The face of the target that the binder covered was built mainly from a helix carrying arginines, glutamines and a tyrosine, flanked by a strand and by the end of a second helix with its following loop. It was therefore a mixed surface, positively charged in places and greasy in others. The target was a DUF3343 domain-containing protein from Eubacteriales, and the binder was an antibody Fv, a heavy variable domain paired with a light one. Structures and outcomes alike were computed from models, and none of the predicted effects on binding has been tested by experiment.

Target sequence: MDYYLAIYSSVTLATRVQRQLGYEGENVGMLHTPRSISKGGCSYALRFKKNKLPIVKKVSEQLGIKIKGIYKEIGNDCYKAYEQV

Starting binder, heavy then light chain: VH: EVQLVESGGGLVQPGGSLRLSCVASGLTSKNYTASWVRQAPGKGLEWVSAIISRDGNTYYSDSVKGRFTISRDSSMNTLYLQMDSLRVEDTAVYFCARLDFPNDNVIASSINFFEYWGQGTLVTVSS VL: QSVVTQPPSVSAAPGQKVTISCSGGSFGSSNSFASWYQQLPGTAPKLLIYDNIFRPSGIPDRFSGSKSGTSATLDITGLQTGDEADYYCGTDDDNGETYVFGGGTKLTVL

The predicted pose of the binder on its target:
Amino acid sequence: MDYYLAIYSSVTLATRVQRQLGYEGENVGMLHTPRSISKGGCSYALRFKKNKLPIVKKVSEQLGIKIKGIYKEIGNDCYKAYEQV
Amino acid sequence: EVQLVESGGGLVQPGGSLRLSCVASGLTSKNYTASWVRQAPGKGLEWVSAIISRDGNTYYSDSVKGRFTISRDSSMNTLYLQMDSLRVEDTAVYFCARLDFPNDNVIASSINFFEYWGQGTLVTVSS
Amino acid sequence: QSVVTQPPSVSAAPGQKVTISCSGGSFGSSNSFASWYQQLPGTAPKLLIYDNIFRPSGIPDRFSGSKSGTSATLDITGLQTGDEADYYCGTDDDNGETYVFGGGTKLTVL
């Protein structure tokens, strides 16, 4: 129900985190960073349920990959907004 | 486990052509990268070419660009390397190598590394 | 064409530790990711370490990897005579469109 986005600076960095999560049994989504929270340039987000935030942070730290921001997804399928956490 | 078996190696004269094949079996993923890696006798490993399963994009080392073509037949789970205009320095054992991604959600866009390897097939280019 | 440098050889006695370094080429970026391969005599290479630090299933934890700045390192502890092999590091470029191996390191177990 509650989804979070973790923002990465490139698709290759996001993919390495996503792949390692998948090897550890955690399947997360990926999308282009929504324009409403984009801070310029192209960036990519992993999208996952709230309970996966600890392992997303852990894997990112293990890889030395910086999370540029973490956002909570607010609203429903018809309207989505994001609140920085 | 993924298992890879190469074939098609042999003796060929400079300027000749060969086509290598690699058949993948076992618990293969539809989301993968596949590569050819070669090793000249007594030398180190050299990456040759790769193909990304998701979009079909192909990449080549500068040493083979324009002479070699990587391709695949998804229905037969087979990877190919067409080698044209062969040179003596192309003499090597050619390995098929593969990285299988854990699920279809991972966007495979790069080579990364080589998780599975075949045992190799020898190509000898000599007059 | 990027050059990735490894020592040509290392040696140690059984039970000891060796460290193999890998530097240069694409490792000049903080976003570089090393992999390590073992090649036993007469065999195909085998993946030991990926993404600097992770071991695939079946690789014992006496093999470990790390990355610091522009250098990647493979540590092998509790050396066994069966570890005598050639070891290669490798990395893709920043775009993931090419790949380069180091020149290889021959490990001798005395």

Binder residues carry the prefix H: or L: for heavy or light chain, and residues without a prefix belong to the target. Numbering runs sequentially along each chain as shown, not by an antibody scheme.

In the starting model, the third heavy-chain loop (CDR-H3) lay along the helix from Thr15 to Tyr23 and reached Met30 on the strand. H:Pro102, H:Phe101 and H:Phe113 all packed against Arg19. From the light chain, L:Phe33 sat among Leu13, Arg16, Leu63 and Ile65, L:Asp51 formed salt bridges with Arg16 and Arg19, and L:Asp92 formed another with Arg16. This was the first working design.

The first mutant combined H:proline 102 to leucine, in CDR-H3, with L:isoleucine 53 to leucine, in CDR-L2. It came out behind in the prediction, and the working design stood. H:Pro102 had packed on Arg19, Gly22 and Tyr23, whereas H:Leu102 kept only Tyr23. L:Leu53 still packed on Gln62, as the isoleucine had. Backbone hydrogen bonds from H:Asp100 to Tyr23 and from H:Asn105 to Gln18 also disappeared. Leucine is more flexible than proline, which may have let the loop drift, but the paired substitutions could not be separated.

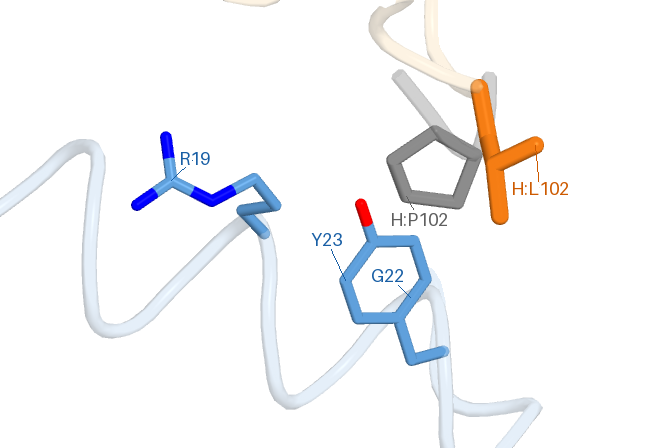
H:proline 102 to leucine, with the old side chain in gray, the new one in orange and target residues Arg19, Gly22 and Tyr23 in blue. These views use one predicted model apiece and draw its polar contacts as dashes; only those that persist from model to model count as bonds in the text.

Next, H:asparagine 105 to aspartate, in CDR-H3, was joined by L:serine 30 to glutamate, in CDR-L1. In the prediction this mutant came out ahead, and both substitutions were carried forward. The contacts did not explain why. H:Asn105 had hydrogen-bonded to Asn27 and, through its backbone, to Gln18, while H:Asp105 made only slight contact with Gln18. Position L:30 had no steady target contact before or after. Both changes added negative charge to the binder, but neither new side chain was modelled in a salt bridge with the target.

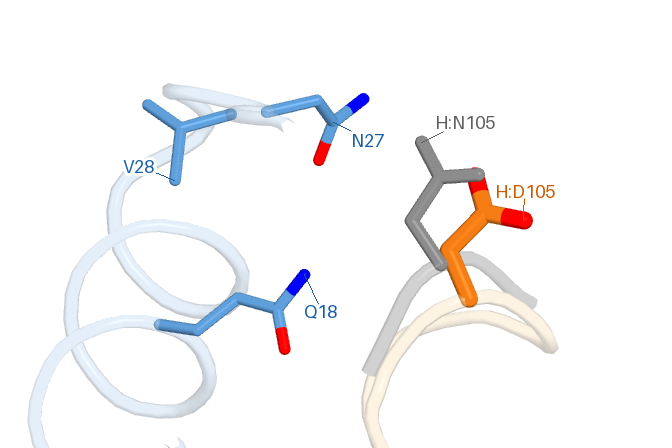
H:asparagine 105 to aspartate, shown with target residues Gln18, Asn27 and Val28.

L:phenylalanine 33 to histidine was a single substitution in CDR-L1. The prediction put it far behind, and L:Phe33 was retained. The phenylalanine had packed on Leu13, Arg16, Leu63 and Ile65; with histidine, the model no longer placed the binder on the target with any confidence. A likely reason is that histidine's smaller, more polar ring was a poor substitute among those greasy neighbors.

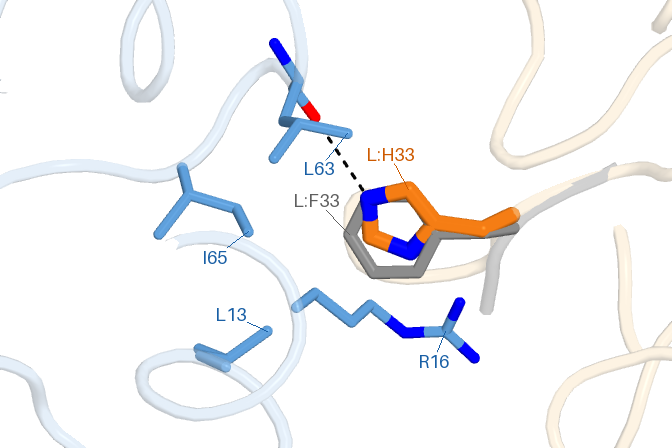
L:phenylalanine 33 to histidine, shown with target residues Leu13, Arg16, Leu63 and Ile65.

Another single substitution, H:alanine 108 to glycine, fell within CDR-H3. This mutant came out ahead in the prediction, so glycine entered the working design. H:Ala108 had touched nothing steadily, whereas the backbone of H:Gly108 hydrogen-bonded to Thr15. Nearby, H:Phe101 gained packing on Thr15, and H:Asn103 exchanged its hydrogen bond to Asn27 for packing on Gln18 and a hydrogen bond to that residue's backbone. H:Val106 lost its packing on Gln18 and Arg19. Having no side chain, glycine probably allowed the loop to settle differently against the helix.

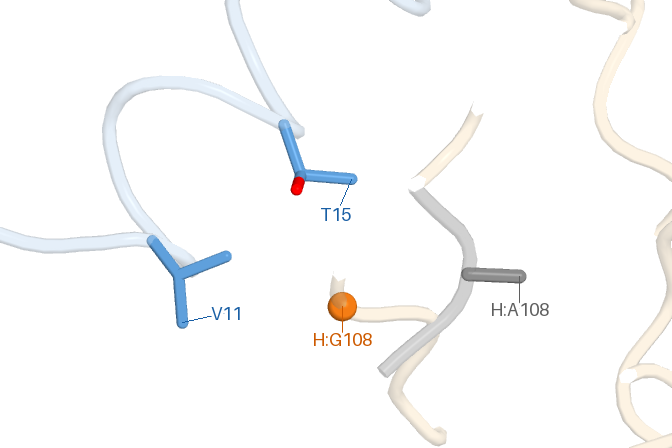
H:alanine 108 to glycine, with the old binder laid onto the new pose and target residues Val11 and Thr15 drawn.

The following mutant paired H:isoleucine 107 to leucine, in CDR-H3, with L:asparagine 31 to tyrosine, in CDR-L1. Again the prediction moved ahead, and the working design took up both. H:Ile107 had packed on Val11, Met30 and Leu31; H:Leu107 kept Met30 and Leu31 and exchanged Val11 for Tyr44. L:Asn31 had packed on Leu13 alone, while L:Tyr31 covered Leu13, Gly64 and Ile65 and hydrogen-bonded to the backbone of Lys66. The larger aromatic side chain plausibly helped by covering more surface, though the share owed to each substitution remained unknown.

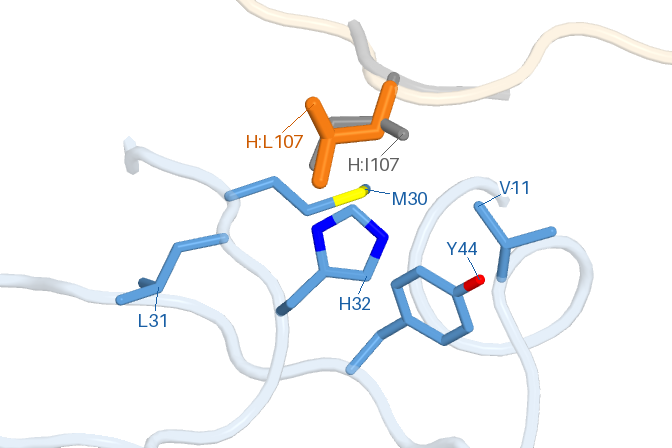
H:isoleucine 107 to leucine, shown with target residues Val11, Met30, Leu31, His32 and Tyr44.

H:threonine 33 to valine, in CDR-H1, was then tested together with H:asparagine 112 to aspartate, in CDR-H3. The pair came out behind in the prediction and was not kept. H:Asn112 had packed on Arg16 and Arg19 and hydrogen-bonded to Arg19; H:Asp112 kept the packing and formed salt bridges with both arginines. Position H:33 had no steady contact in either model. Elsewhere, H:Leu99 lost Arg19, H:Phe101 lost Thr15 and H:Asn103 lost Gln18. The new salt bridges may have been offset by such losses, but the contacts alone did not settle the matter.

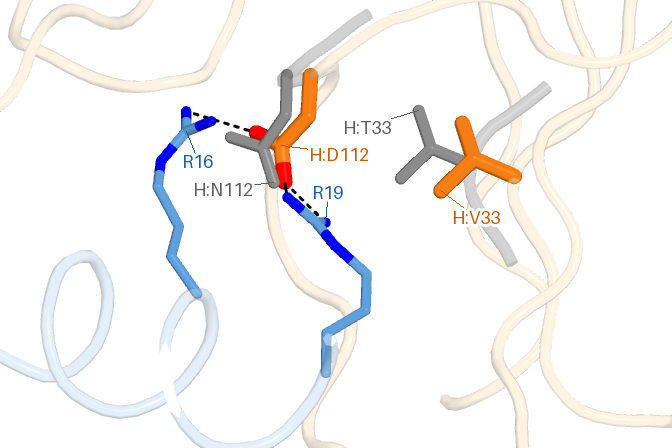
H:asparagine 112 to aspartate and H:threonine 33 to valine, shown with target residues Arg16 and Arg19.

H:asparagine 112 to aspartate returned, this time beside L:tyrosine 99 to phenylalanine in CDR-L3. This mutant finished level with the working design in the prediction, and neither substitution was adopted. H:Asp112 made the same salt bridges with Arg16 and Arg19, and position L:99 had no steady target contact with either residue. H:Pro102 lost its packing on Arg19 and H:Leu107 its packing on Tyr44, while the backbone of H:Asp105 gained a hydrogen bond to Gln18. Gains and losses appeared to balance.

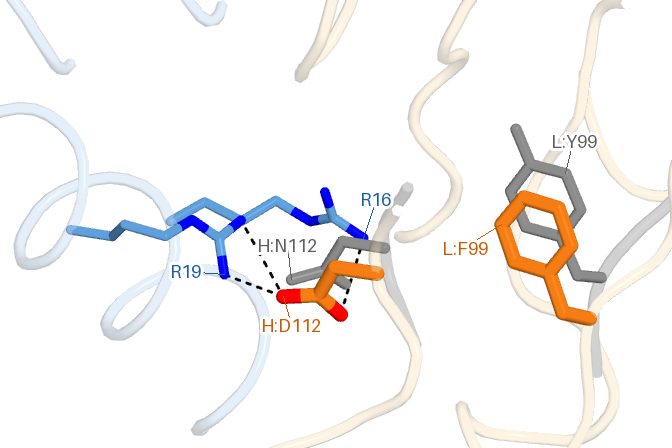
H:asparagine 112 to aspartate and L:tyrosine 99 to phenylalanine, shown with target residues Arg16 and Arg19.

In the next mutant, H:aspartate 55 to asparagine, in CDR-H2, accompanied L:aspartate 92 to asparagine, in CDR-L3. Predicted binding came out behind, leaving both aspartates in place. L:Asp92 had held Arg16 in a salt bridge, which L:Asn92 reduced to a hydrogen bond. Position H:55 made no steady contact before or after. H:Asn112 shifted its hydrogen bond from Arg19 to Arg16, and H:Glu115 picked up a salt bridge with Arg19. Loss of negative charge opposite Arg16 was a reasonable explanation, although the other substitution could not yet be excluded.

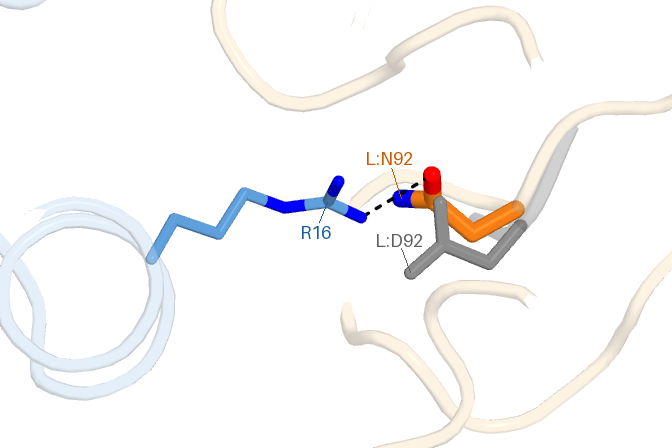
L:aspartate 92 to asparagine, shown with target residue Arg16.

H:asparagine 112 to aspartate was also made alone. The prediction again showed no real difference, and asparagine stayed. The aspartate kept its packing on both arginines and replaced the hydrogen bond to Arg19 with salt bridges to Arg16 and Arg19. At the same time, H:Pro102 lost Arg19, H:Leu107 lost Tyr44 and L:Tyr31 lost Gly64. Added charge at this position thus seemed to be tolerated without bringing a net benefit.

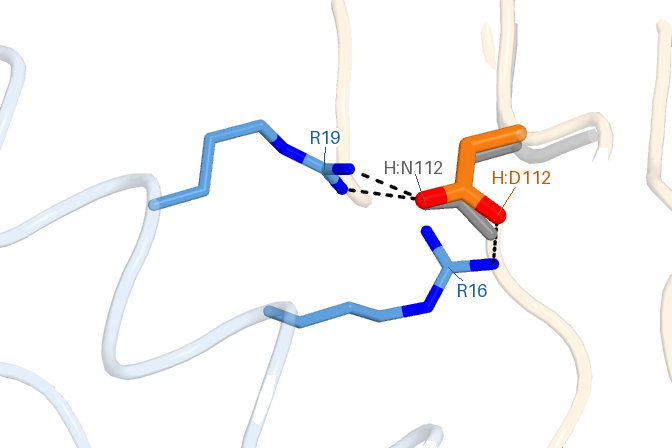
H:asparagine 112 to aspartate as a single substitution, shown with target residues Arg16 and Arg19.

The same aspartate was next combined with H:phenylalanine 101 to tyrosine, also in CDR-H3. Behind the working design in the prediction, this mutant was set aside. H:Phe101 had packed on Thr15 and Arg19, and H:Tyr101 kept only Arg19. H:Asp112 formed its usual salt bridges. Because that substitution alone had finished level, suspicion fell on the tyrosine, whose added hydroxyl brought polarity but no modelled hydrogen bond to the target. An effect of the combination remained possible.

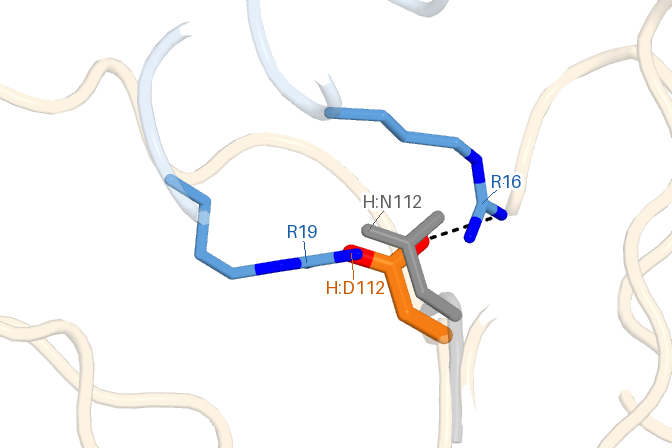
H:asparagine 112 to aspartate in the mutant that also carried H:phenylalanine 101 to tyrosine, shown with target residues Arg16 and Arg19.

H:phenylalanine 113 to isoleucine, in CDR-H3, was paired with L:phenylalanine 33 to arginine, in CDR-L1. The pair came out far behind in the prediction, and both phenylalanines remained. H:Phe113 had packed on Arg19, and L:Phe33 on Leu13, Arg16, Leu63 and Ile65. The model could not settle the mutant on the target, so no new contacts could be trusted. Arginine would have put positive charge near Arg16 and among greasy side chains, a probable handicap. How much the isoleucine contributed was unclear.

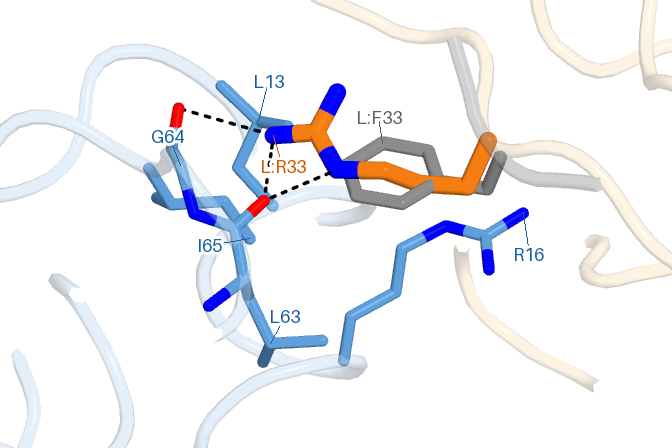
L:phenylalanine 33 to arginine, shown with target residues Leu13, Arg16, Leu63, Gly64 and Ile65.

L:aspartate 51 to threonine changed a single residue in CDR-L2. It, too, came out far behind in the prediction, and the aspartate was kept. L:Asp51 had formed salt bridges with Arg16 and Arg19 and packed on Leu63. With threonine, the binder's placement became unreliable. Threonine is uncharged and cannot form those salt bridges, which probably accounts for much of the damage.

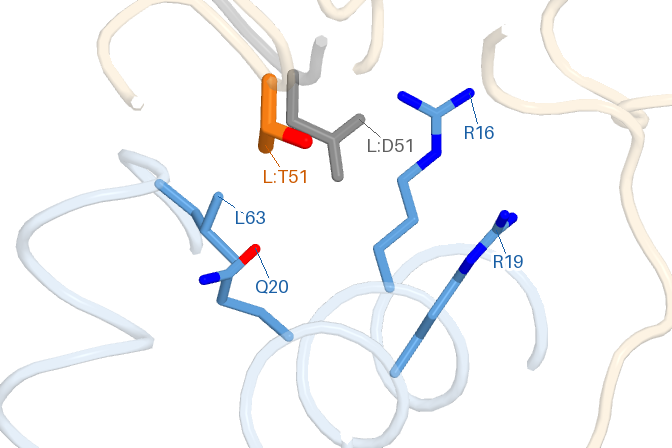
L:aspartate 51 to threonine, shown with target residues Arg16, Arg19, Gln20 and Leu63.

Two neighbors in CDR-H3 changed together: H:aspartate 105 to tyrosine and H:valine 106 to glutamate. The mutant came out behind in the prediction, and the working design was unchanged. There, H:Asp105 had hydrogen-bonded to Gln18 and to the backbone of Met30 and packed on Gly29; H:Tyr105 instead packed on Thr15 and Gln18. H:Val106 had made only light contact with Thr15 and Gln18, and H:Glu106 made none that lasted. The backbone hydrogen bond from H:Gly108 to Thr15 was lost as well. The bulky tyrosine may have displaced the loop, but the effects of the two substitutions were not separated.

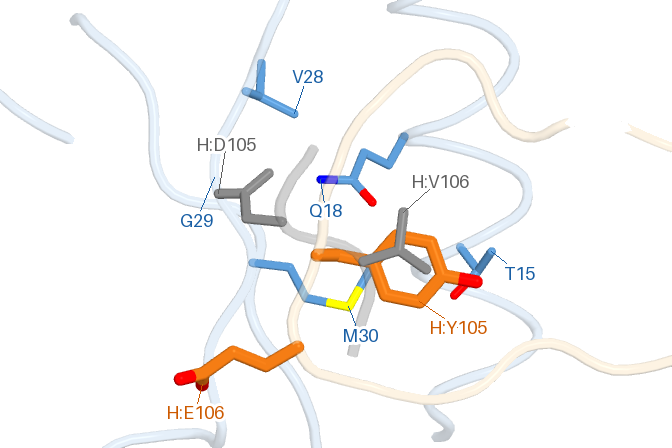
H:aspartate 105 to tyrosine and H:valine 106 to glutamate, shown with target residues Thr15, Gln18, Val28, Gly29 and Met30.

H:aspartate 55 to asparagine, in CDR-H2, was tested by itself. Its prediction was level with that of the working design, which kept the aspartate. Neither residue had a steady target contact, in keeping with the small effect. Contacts in CDR-H3 did shift, with H:Phe101 losing Thr15 and the backbone of H:Asp105 gaining a hydrogen bond to Gln18. This result strengthened the case that L:asparagine 92 had caused the earlier shortfall, without proving it.

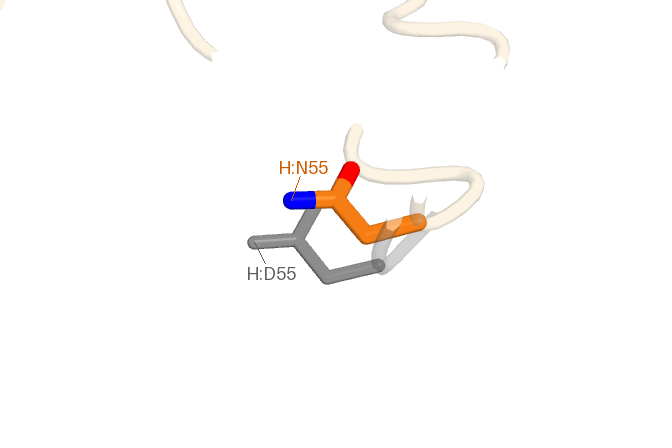
H:aspartate 55 to asparagine, with no target residue close enough to be drawn.

H:threonine 33 to valine, in CDR-H1, was likewise made alone. It neither gained nor lost ground in the prediction, and threonine remained. Neither side chain touched the target steadily, so its loss of polarity had little direct bearing on the interface. Contacts around H:Asn103 and H:Phe101 rearranged without a clear net effect. Since H:aspartate 112 alone had also finished level, the shortfall of the two together was not explained by either one singly.

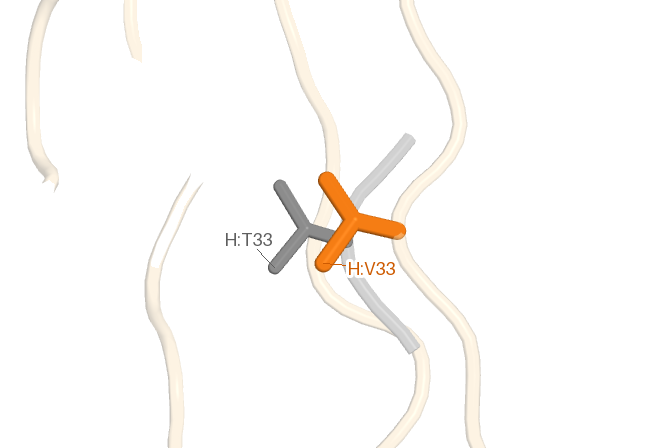
H:threonine 33 to valine, with no target residue close enough to be drawn.

The best design overall was therefore the one carrying H:Asp105, H:Leu107, H:Gly108, L:Glu30 and L:Tyr31. It came out far ahead of the starting binder in the prediction, with a confidently modelled interface.

Final binder, heavy then light chain: VH: EVQLVESGGGLVQPGGSLRLSCVASGLTSKNYTASWVRQAPGKGLEWVSAIISRDGNTYYSDSVKGRFTISRDSSMNTLYLQMDSLRVEDTAVYFCARLDFPNDDVLGSSINFFEYWGQGTLVTVSS VL: QSVVTQPPSVSAAPGQKVTISCSGGSFGSEYSFASWYQQLPGTAPKLLIYDNIFRPSGIPDRFSGSKSGTSATLDITGLQTGDEADYYCGTDDDNGETYVFGGGTKLTVL

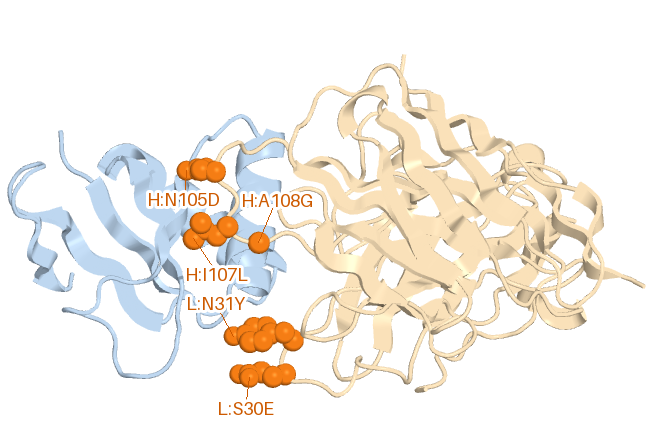
The whole final complex, with the target in pale blue, the binder in pale orange and the side chains that differ from the start as orange spheres.

For this target, the predictions favored negative charge opposite Arg16 and Arg19. L:Asp51 was the clearest case, since threonine there cost the confident placement. L:Asp92 probably mattered too, although its asparagine was tested only alongside another substitution. More acid was not always better: at H:112, asparagine and aspartate performed alike.

The greasy patch around Leu13, Leu63 and Ile65 called for a large aromatic side chain at L:33, where phenylalanine was favored and histidine failed; arginine also failed, though in a paired mutant. Beside it, tyrosine at L:31 was favored together with leucine at H:107, which packed near Met30, Leu31 and Tyr44.

Along the helix, the predictions favored a compact CDR-H3, with glycine at H:108 supported by a single substitution. Proline at H:102, phenylalanine at H:101 and aspartate at H:105 were also favored, with less certainty because their replacements were tested in pairs. Positions H:33 and H:55, which lacked steady target contacts, tolerated the single changes tried. What the predictions advised against was removing the acid at L:51, or putting polar or positively charged side chains into the greasy patch at L:33.